# Worked problems in binder design: a nanobody on a macro domain

The target is a macro domain-containing protein from Eubacteriales, and the chain used here may be only one domain of it. Macro domains are best known for binding ADP-ribose and related molecules.

Target sequence: MQFELIRNDITKMAVDAIVLPANTKLREGSGTSKAIFEKAGRKELEKACNVALKKDDQIYMGGAIPTLAFKLDAKFIIHAIVPKWIDGEHQEYDKLSSAYLSALGLADVMSCESIAFPLLASGHNRFDQNIAFEIAKESIEAYQPTNKLKRVLLVLYSPKAMQIARTQGFLIEEAIDDVYILGIDENYVSPGQRALNDGMELAGKFLDDGINMAMAFLDDQENRKKILEGGIMIAQIAISVVLKK

The site lies mostly on two helical stretches. One contributes Y93, D94, S97 and L101; the other contributes I131, E134, I135, K137, E138, S139 and A142. Loop residues W85, D87, G88, E89 and Q91 border them. The surface is therefore greasy in places (Y93, L101, I131, I135) and strongly acidic around them (D87, E89, D94, E134, E138), with K137 as a basic exception.

The binder is a nanobody, a single antibody domain that reaches its target mainly through three loops, CDR1, CDR2 and CDR3. Its residues are numbered sequentially along the chain, not by an antibody scheme.

Starting binder sequence: QVQLQESGGGLVQAGGSLRLSCAASEHKDFIFSTGWFRQAPGKEREFVAAIRTISGKTYYADSVKGRFTISRDNAKRTQYLQMSSLKPEDTAVYYCAAGVSSGNPVIEESYAYWGQGTQVTVSS

All structures and binding outcomes below are computed predictions; none has been measured. Each variant is compared with the template, meaning the best design so far, and a mutation is carried forward only if its variant becomes the new template.

## S102→G

Problem: S102 sits in CDR3 of the binder. Does S102→G make the nanobody stick better to the target?

Solution: No, binding is predicted to get worse, and the template stays as it is. In the template, S102 makes a backbone hydrogen bond to the target's E134, a second hydrogen bond to E134 through its side chain, and packs against E138. G102 keeps only the backbone bond. The likely reason is that glycine has no hydroxyl to offer this acidic patch.

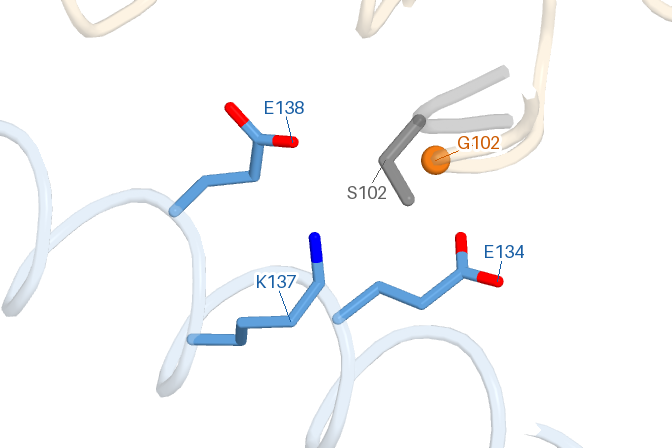
Close-up of S102→G, with the old side chain in gray, the new residue in orange and the target's E134, K137 and E138 in blue. These views use one predicted model apiece and draw its polar contacts as dashes; the text follows the consensus of the predictions, so the two can differ.

## K28→E

Problem: K28 lies in CDR1. If K28→E is the only difference from the template, does binding remain the same?

Solution: No, it is predicted to decrease by a large margin, so K28 stays. The lysine makes only light contact with the target's W85, D87, G88, E89 and Y93. For the variant, the prediction does not settle on a trustworthy placement of the binder, so E28's own contacts cannot be read. A plausible reason is charge: glutamate puts a negative group beside D87 and E89, where lysine had a positive one.

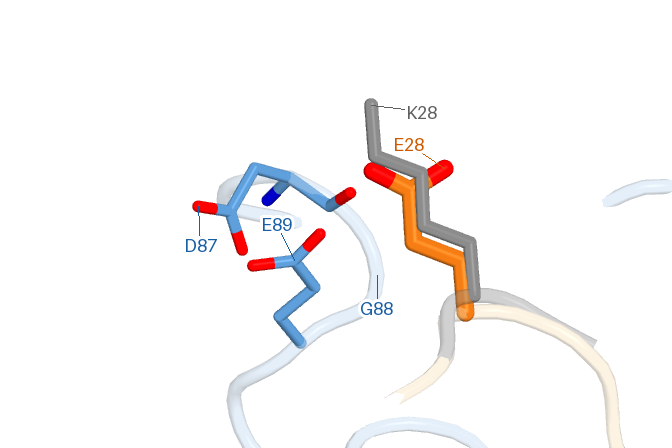
Close-up of K28→E, laid onto the earlier design's pose, with the target's D87, G88 and E89.

## F32→I + S101→N

Problem: This variant changes F32 in CDR1 and S101 in CDR3. Is complex formation favoured or disfavoured by the pair?

Solution: Strongly disfavoured, according to the prediction, and the template is kept. F32 packs against the target's I131, E134, I135 and E138, while S101 only grazes E134. The variant's placement is too uncertain to show what replaces these contacts. Isoleucine is greasy but lacks an aromatic ring, which may matter here, though the pair does not separate the two effects.

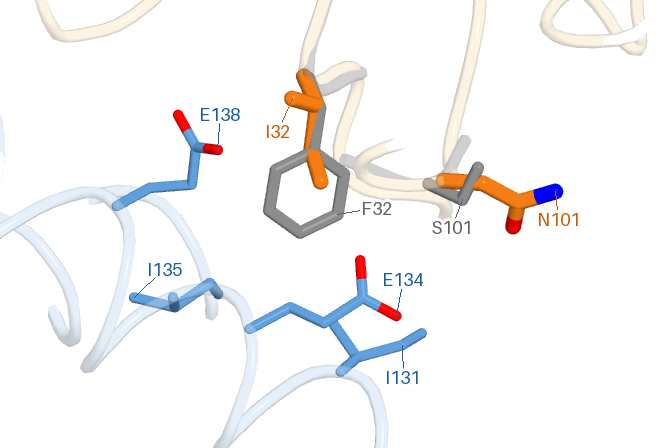
Close-up of F32→I + S101→N, laid onto the earlier design's pose, with the target's I131, E134, I135 and E138.

## F32→R + S102→N

Problem: Here F32 in CDR1 becomes arginine and S102 in CDR3 becomes asparagine. Does the variant hold the target more tightly than the template?

Solution: No, binding is predicted to be far worse, and neither mutation is kept. The template has F32 against I131, E134, I135 and E138 of the target, and S102 bonded to E134 and packed on E138. No reliable arrangement emerges for the new residues. Arginine could in principle suit the two glutamates, but it gives up the aromatic surface facing the isoleucines. How much of the loss belongs to S102→N is unknown.

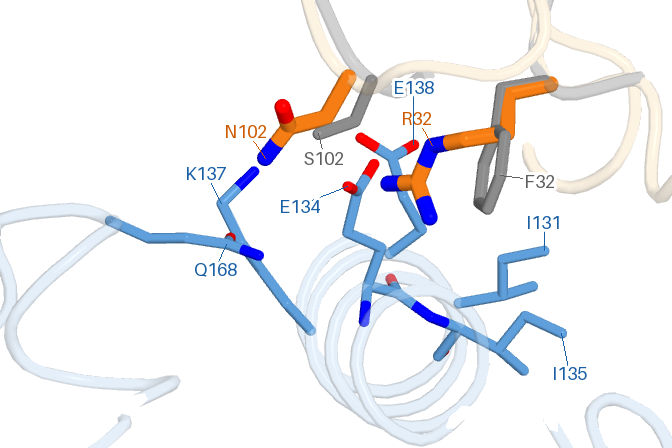
Close-up of F32→R + S102→N, laid onto the earlier design's pose, with the target's I131, E134, I135, K137 and E138 among the residues drawn.

## F30→R + I54→H

Problem: F30 is in CDR1 and I54 in CDR2. If these two mutations are the only differences from the template, is binding unchanged?

Solution: No, a large decrease is predicted, and the template stands. F30 packs on the target's Y93, D94 and I135, and I54 packs on E138. The model gives no dependable view of R30 or H54. Both mutations swap a greasy side chain for a more polar one, which may cost packing, but the variant cannot say which swap matters more.

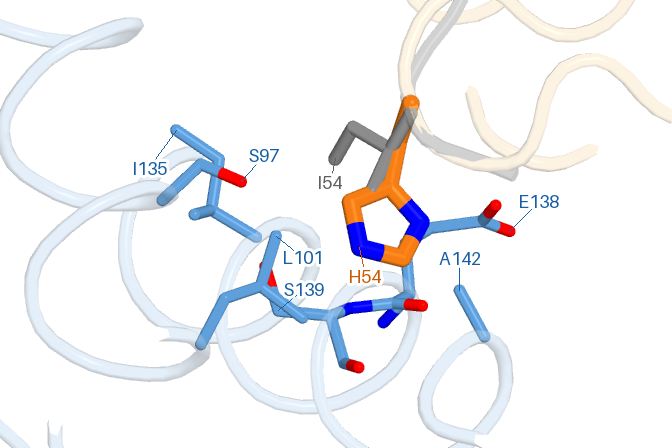
Close-up of the I54→H part of the variant, laid onto the earlier design's pose, with the target's S97, L101, I135, E138, S139 and A142.

## F30→G

Problem: Now F30 in CDR1 changes alone, to glycine. Is complex formation with the target favoured or disfavoured?

Solution: Disfavoured, and by a wide margin in the prediction; F30 remains. This residue's packing partners on the target are Y93, D94 and I135. Glycine has no side chain to pack with, which probably explains the result, although the variant's pose is too unsure to inspect directly. Because the mutation stands alone, the predicted loss belongs to position 30.

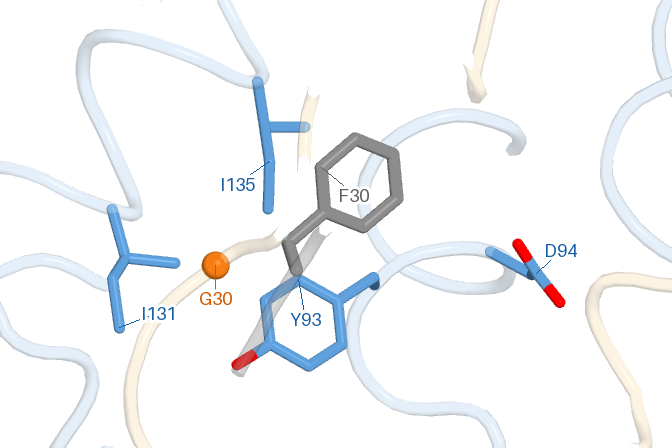
Close-up of F30→G, with the target's Y93, D94, I131 and I135.

## S102→P

Problem: Position 102 in CDR3 returns, this time as S102→P. Does the mutation improve the nanobody's grip?

Solution: No, binding is predicted to be far worse, a heavier loss than with glycine, and S102 is retained. The serine's backbone and side-chain hydrogen bonds to the target's E134, and its packing on E138, have no readable counterpart in the variant. Proline lacks the hydroxyl, as glycine does, and also brings a rigid ring that may not suit the loop.

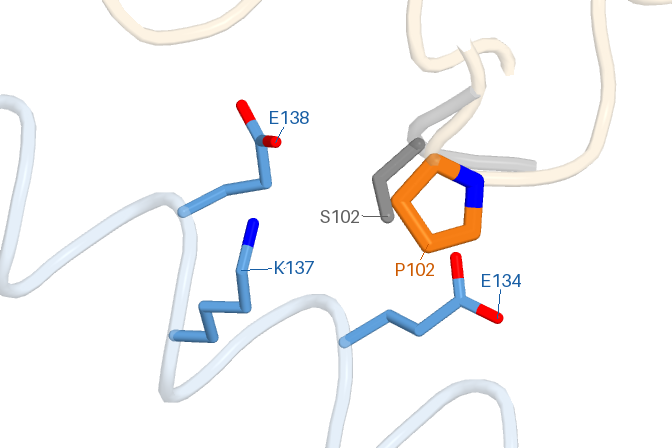
Close-up of S102→P, laid onto the earlier design's pose, with the target's E134, K137 and E138.

## T34→V

Problem: T34 sits at the end of CDR1. With T34→V as the sole change, does binding remain the same?

Solution: Yes, it is predicted to stay about the same, and the template is not replaced. Neither T34 nor V34 has a steady contact with the target. Exchanging a hydroxyl for a methyl group here leaves the interface with little to notice.

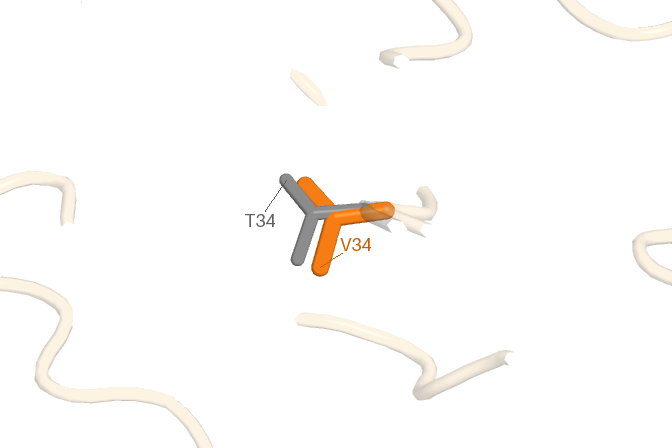
Close-up of T34→V, where no target residue is close enough to be drawn.

## K28→M + F30→D

Problem: Two CDR1 residues change together: K28 to methionine and F30 to aspartate. Does the pair favour or disfavour the complex?

Solution: It is predicted to disfavour it strongly, so both original residues stay. K28 lightly touches the target's W85, D87, G88, E89 and Y93; F30 packs on Y93, D94 and I135. The variant has no placement firm enough to compare. Together the mutations remove a positive charge and add a negative one near acidic residues, a likely handicap, but their shares cannot be divided.

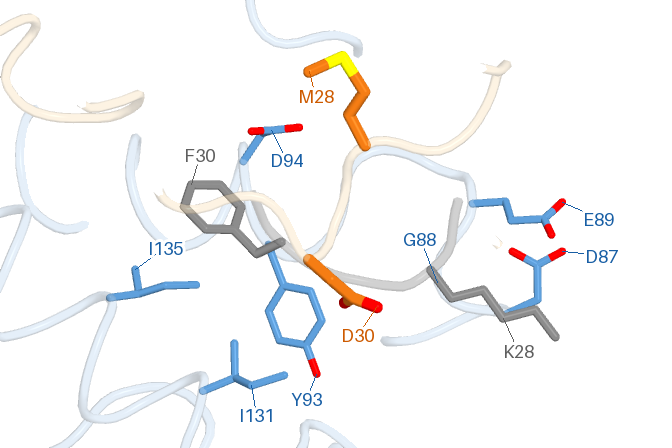
Close-up of K28→M + F30→D, laid onto the earlier design's pose, with the target's D87, G88, E89, Y93, D94, I131 and I135.

## F32→I + S101→G

Problem: F32→I in CDR1 appears again, now beside S101→G in CDR3. Does this version bind better than the template?

Solution: No, the prediction is again far worse, and nothing is carried forward. F32 loses its readable packing on the target's I131, E134, I135 and E138, and S101 its slight touch on E134, because the variant cannot be placed with confidence. Both pairs containing F32→I share this outcome, which points towards a need for the aromatic ring without proving it.

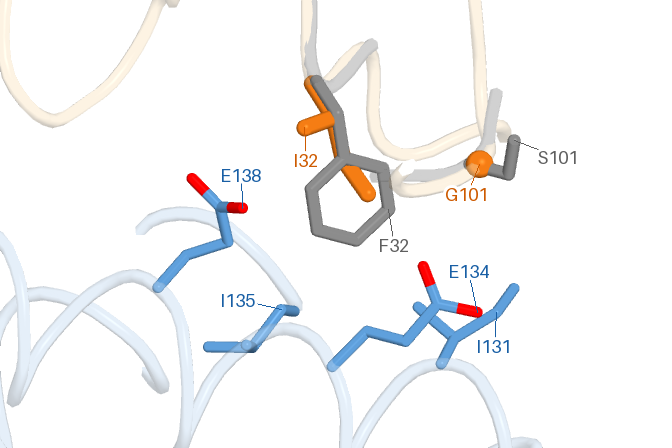
Close-up of F32→I + S101→G, laid onto the earlier design's pose, with the target's I131, E134, I135 and E138.

## F30→Y

Problem: F30 in CDR1 becomes tyrosine, with no other change. Would binding stay the same?

Solution: No, it is predicted to increase, and this variant becomes the new template. F30 packs on the target's Y93, D94 and I135; Y30 packs on Y93, I131 and I135. Elsewhere, the binder's I54 now also packs on I135. Tyrosine keeps the aromatic ring and adds a polar hydroxyl, which may suit a site that is both greasy and acidic.

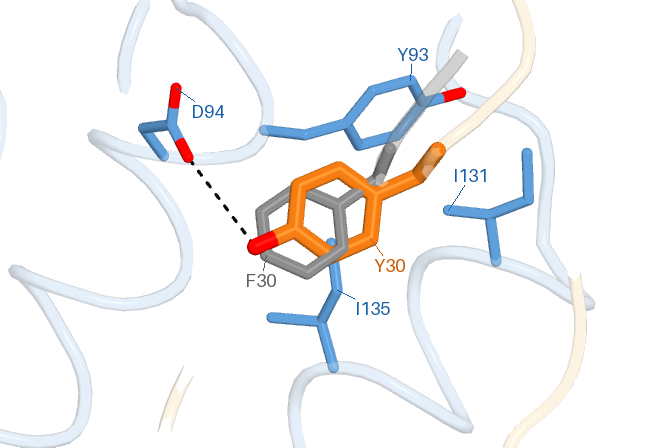
Close-up of F30→Y, with the target's Y93, D94, I131 and I135.

## Y30→I

Problem: The template now carries Y30. Is the complex favoured or disfavoured by Y30→I?

Solution: Disfavoured, with a large predicted loss, so Y30 stays. The tyrosine's packing on the target's Y93, I131 and I135 gives way to a pose too uncertain to interpret. Isoleucine is greasy but not aromatic, so greasiness alone does not seem to be enough at this position.

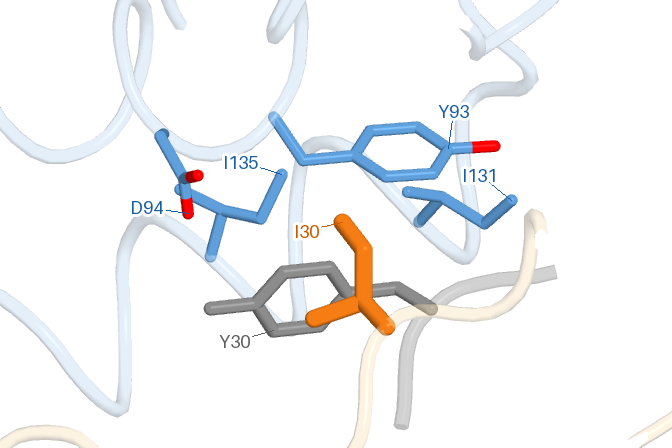
Close-up of Y30→I, with the target's Y93, D94, I131 and I135.

## R52→Y + S101→R

Problem: R52 in CDR2 becomes tyrosine while S101 in CDR3 becomes arginine. Does the binder cling better to the target?

Solution: No, it is predicted to bind far worse, and the template is unchanged. R52 forms a salt bridge with the target's E138, and S101 barely reaches E134. The variant yields no trustworthy contacts. Tyrosine carries no charge to pair with E138, a probable cost, though the contribution of S101→R remains unresolved.

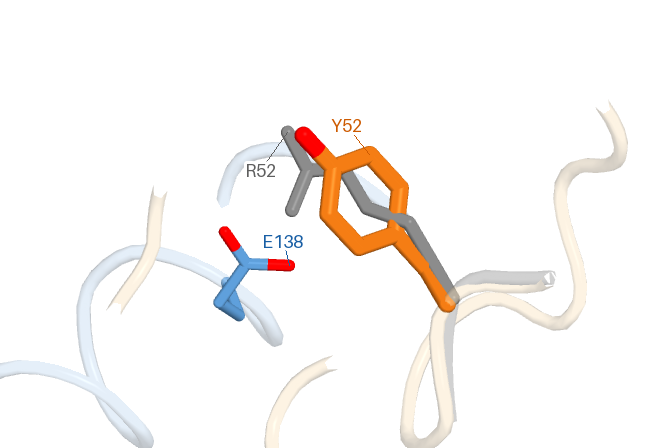
Close-up of the R52→Y part of the variant, laid onto the earlier design's pose, with the target's E138.

## E26→Y + D29→N

Problem: Two acidic CDR1 residues change: E26 to tyrosine and D29 to asparagine. If nothing else differs, does binding hold steady?

Solution: No, it is predicted to rise, and both mutations enter the template. E26 packs on the target's E89 despite their like charges; Y26 only brushes E89. D29 lightly touches I131, and N29 lightly touches Y93 and I131. The neighbouring H27 gains a hydrogen bond to E89 and packs on it. Removing two negative charges from a loop facing an acidic surface probably helps, but the mutations are not tested apart.

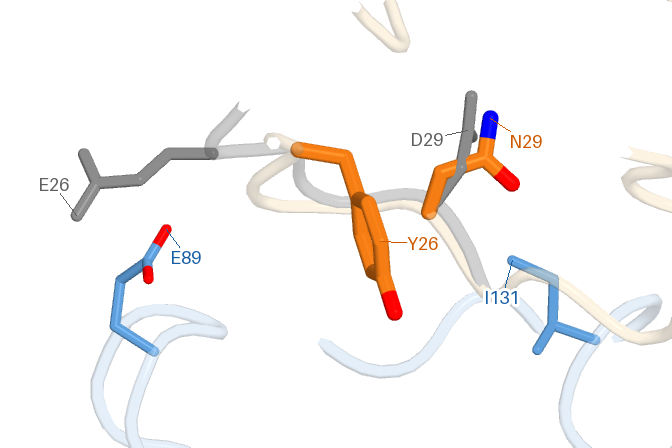
Close-up of E26→Y + D29→N, with the target's E89 and I131.

## H27→R + S101→K

Problem: H27 in CDR1 becomes arginine and S101 in CDR3 becomes lysine. Is complex formation favoured or disfavoured?

Solution: Favoured, in the prediction, and the variant becomes the template. H27 both hydrogen-bonds to and packs on the target's E89; R27 keeps only the packing. K101, like S101, just touches E134. Nearby, S102 trades its side-chain hydrogen bond to E134 for ones to K137 and E138. Added positive charge near acidic residues is a reasonable explanation, with the credit shared between the two mutations.

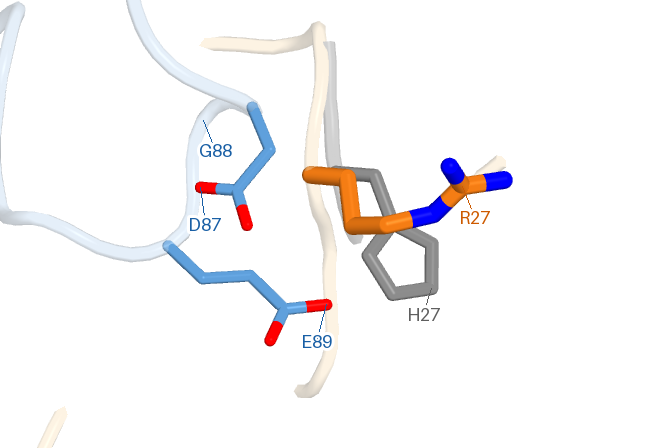
Close-up of the H27→R part of the variant, with the target's D87, G88 and E89.

## Y30→R

Problem: Y30 in CDR1 is replaced by arginine, alone. Does this tighten binding?

Solution: No, binding is predicted to become far worse, and Y30 is kept. In this template the tyrosine packs on the target's Y93, D94 and I135; the arginine has no placement that can be relied on. Although D94 is acidic, a positive charge does not appear to make up for losing the aromatic ring.

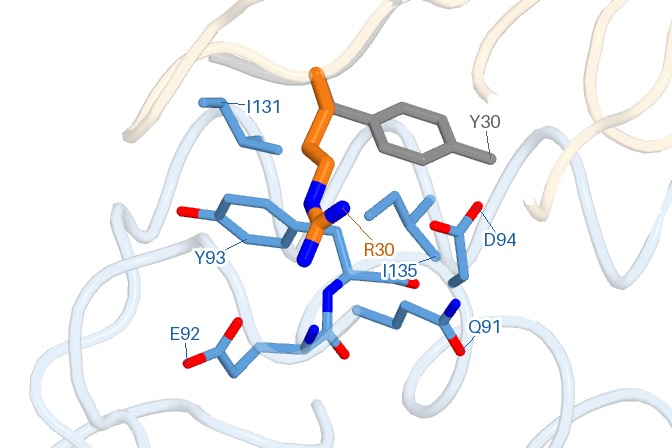
Close-up of Y30→R, laid onto the earlier design's pose, with the target's Q91, E92, Y93, D94, I131 and I135.

## Y30→W + F32→N

Problem: Both CDR1 aromatics change, Y30 to tryptophan and F32 to asparagine. With no other difference, is binding the same?

Solution: No, a large decrease is predicted, and the template stays. Y30 packs on the target's Y93, D94 and I135, and F32 on I131, E134, I135 and E138. The new contacts cannot be read with confidence. Asparagine is small and polar, a poor substitute for F32's ring, so the loss need not count against tryptophan at position 30.

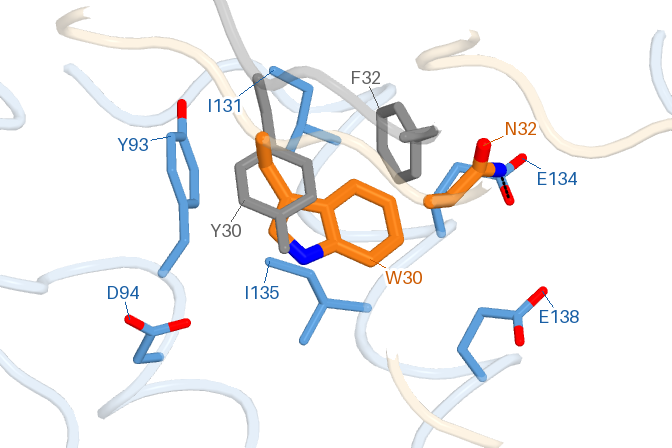
Close-up of Y30→W + F32→N, with the target's Y93, D94, I131, E134, I135 and E138.

## The final design

The best design overall is the template that came from H27→R + S101→K. It differs from the start by E26→Y, H27→R, D29→N, F30→Y and S101→K, and it is predicted to bind far better than the starting nanobody.

Final binder sequence: QVQLQESGGGLVQAGGSLRLSCAASYRKNYIFSTGWFRQAPGKEREFVAAIRTISGKTYYADSVKGRFTISRDNAKRTQYLQMSSLKPEDTAVYYCAAGVKSGNPVIEESYAYWGQGTQVTVSS

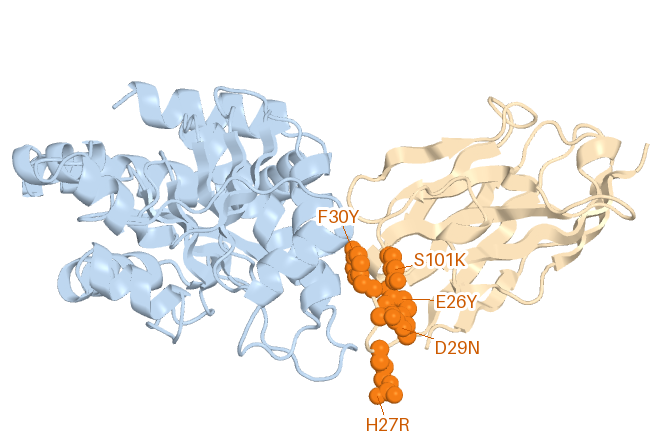
The whole final complex, with the target in pale blue, the binder in pale orange and the side chains that differ from the start as orange spheres.

## What this target wants from a binder

The predictions favour an aromatic residue at position 30, set against the target's Y93, D94 and I135. Tyrosine is preferred to phenylalanine, while glycine, isoleucine and arginine each look far worse when tested alone. Tryptophan remains open, because it was tried only alongside a change at F32. Phenylalanine at 32 also looks worth keeping against I131, E134, I135 and E138, but every test there came with a second mutation.

In CDR3, a small side chain with a hydroxyl suits position 102. Serine combines a backbone hydrogen bond to E134 with side-chain bonds to K137 and E138 in the final model; glycine is predicted to be worse and proline far worse.

Around this core, the acidic surface appears to reward positive charge and penalise negative charge. R52 pairs with E138 in a salt bridge, R27 packs on E89, and the framework residue R77 hydrogen-bonds to the backbone of G88. K28 is best not made acidic. The gains that came with Y26, N29, R27 and K101 fit the same pattern, though each arrived in a pair. Positive charge is no cure-all, however: it does not replace the ring at position 30.

I54, packing on S97, E138 and S139, and S55, packing on A142, complete the contact surface. I54 was changed only in company and S55 not at all, so keeping them is the cautious choice. T34, which has no steady contact, tolerates valine but offers no predicted gain from it.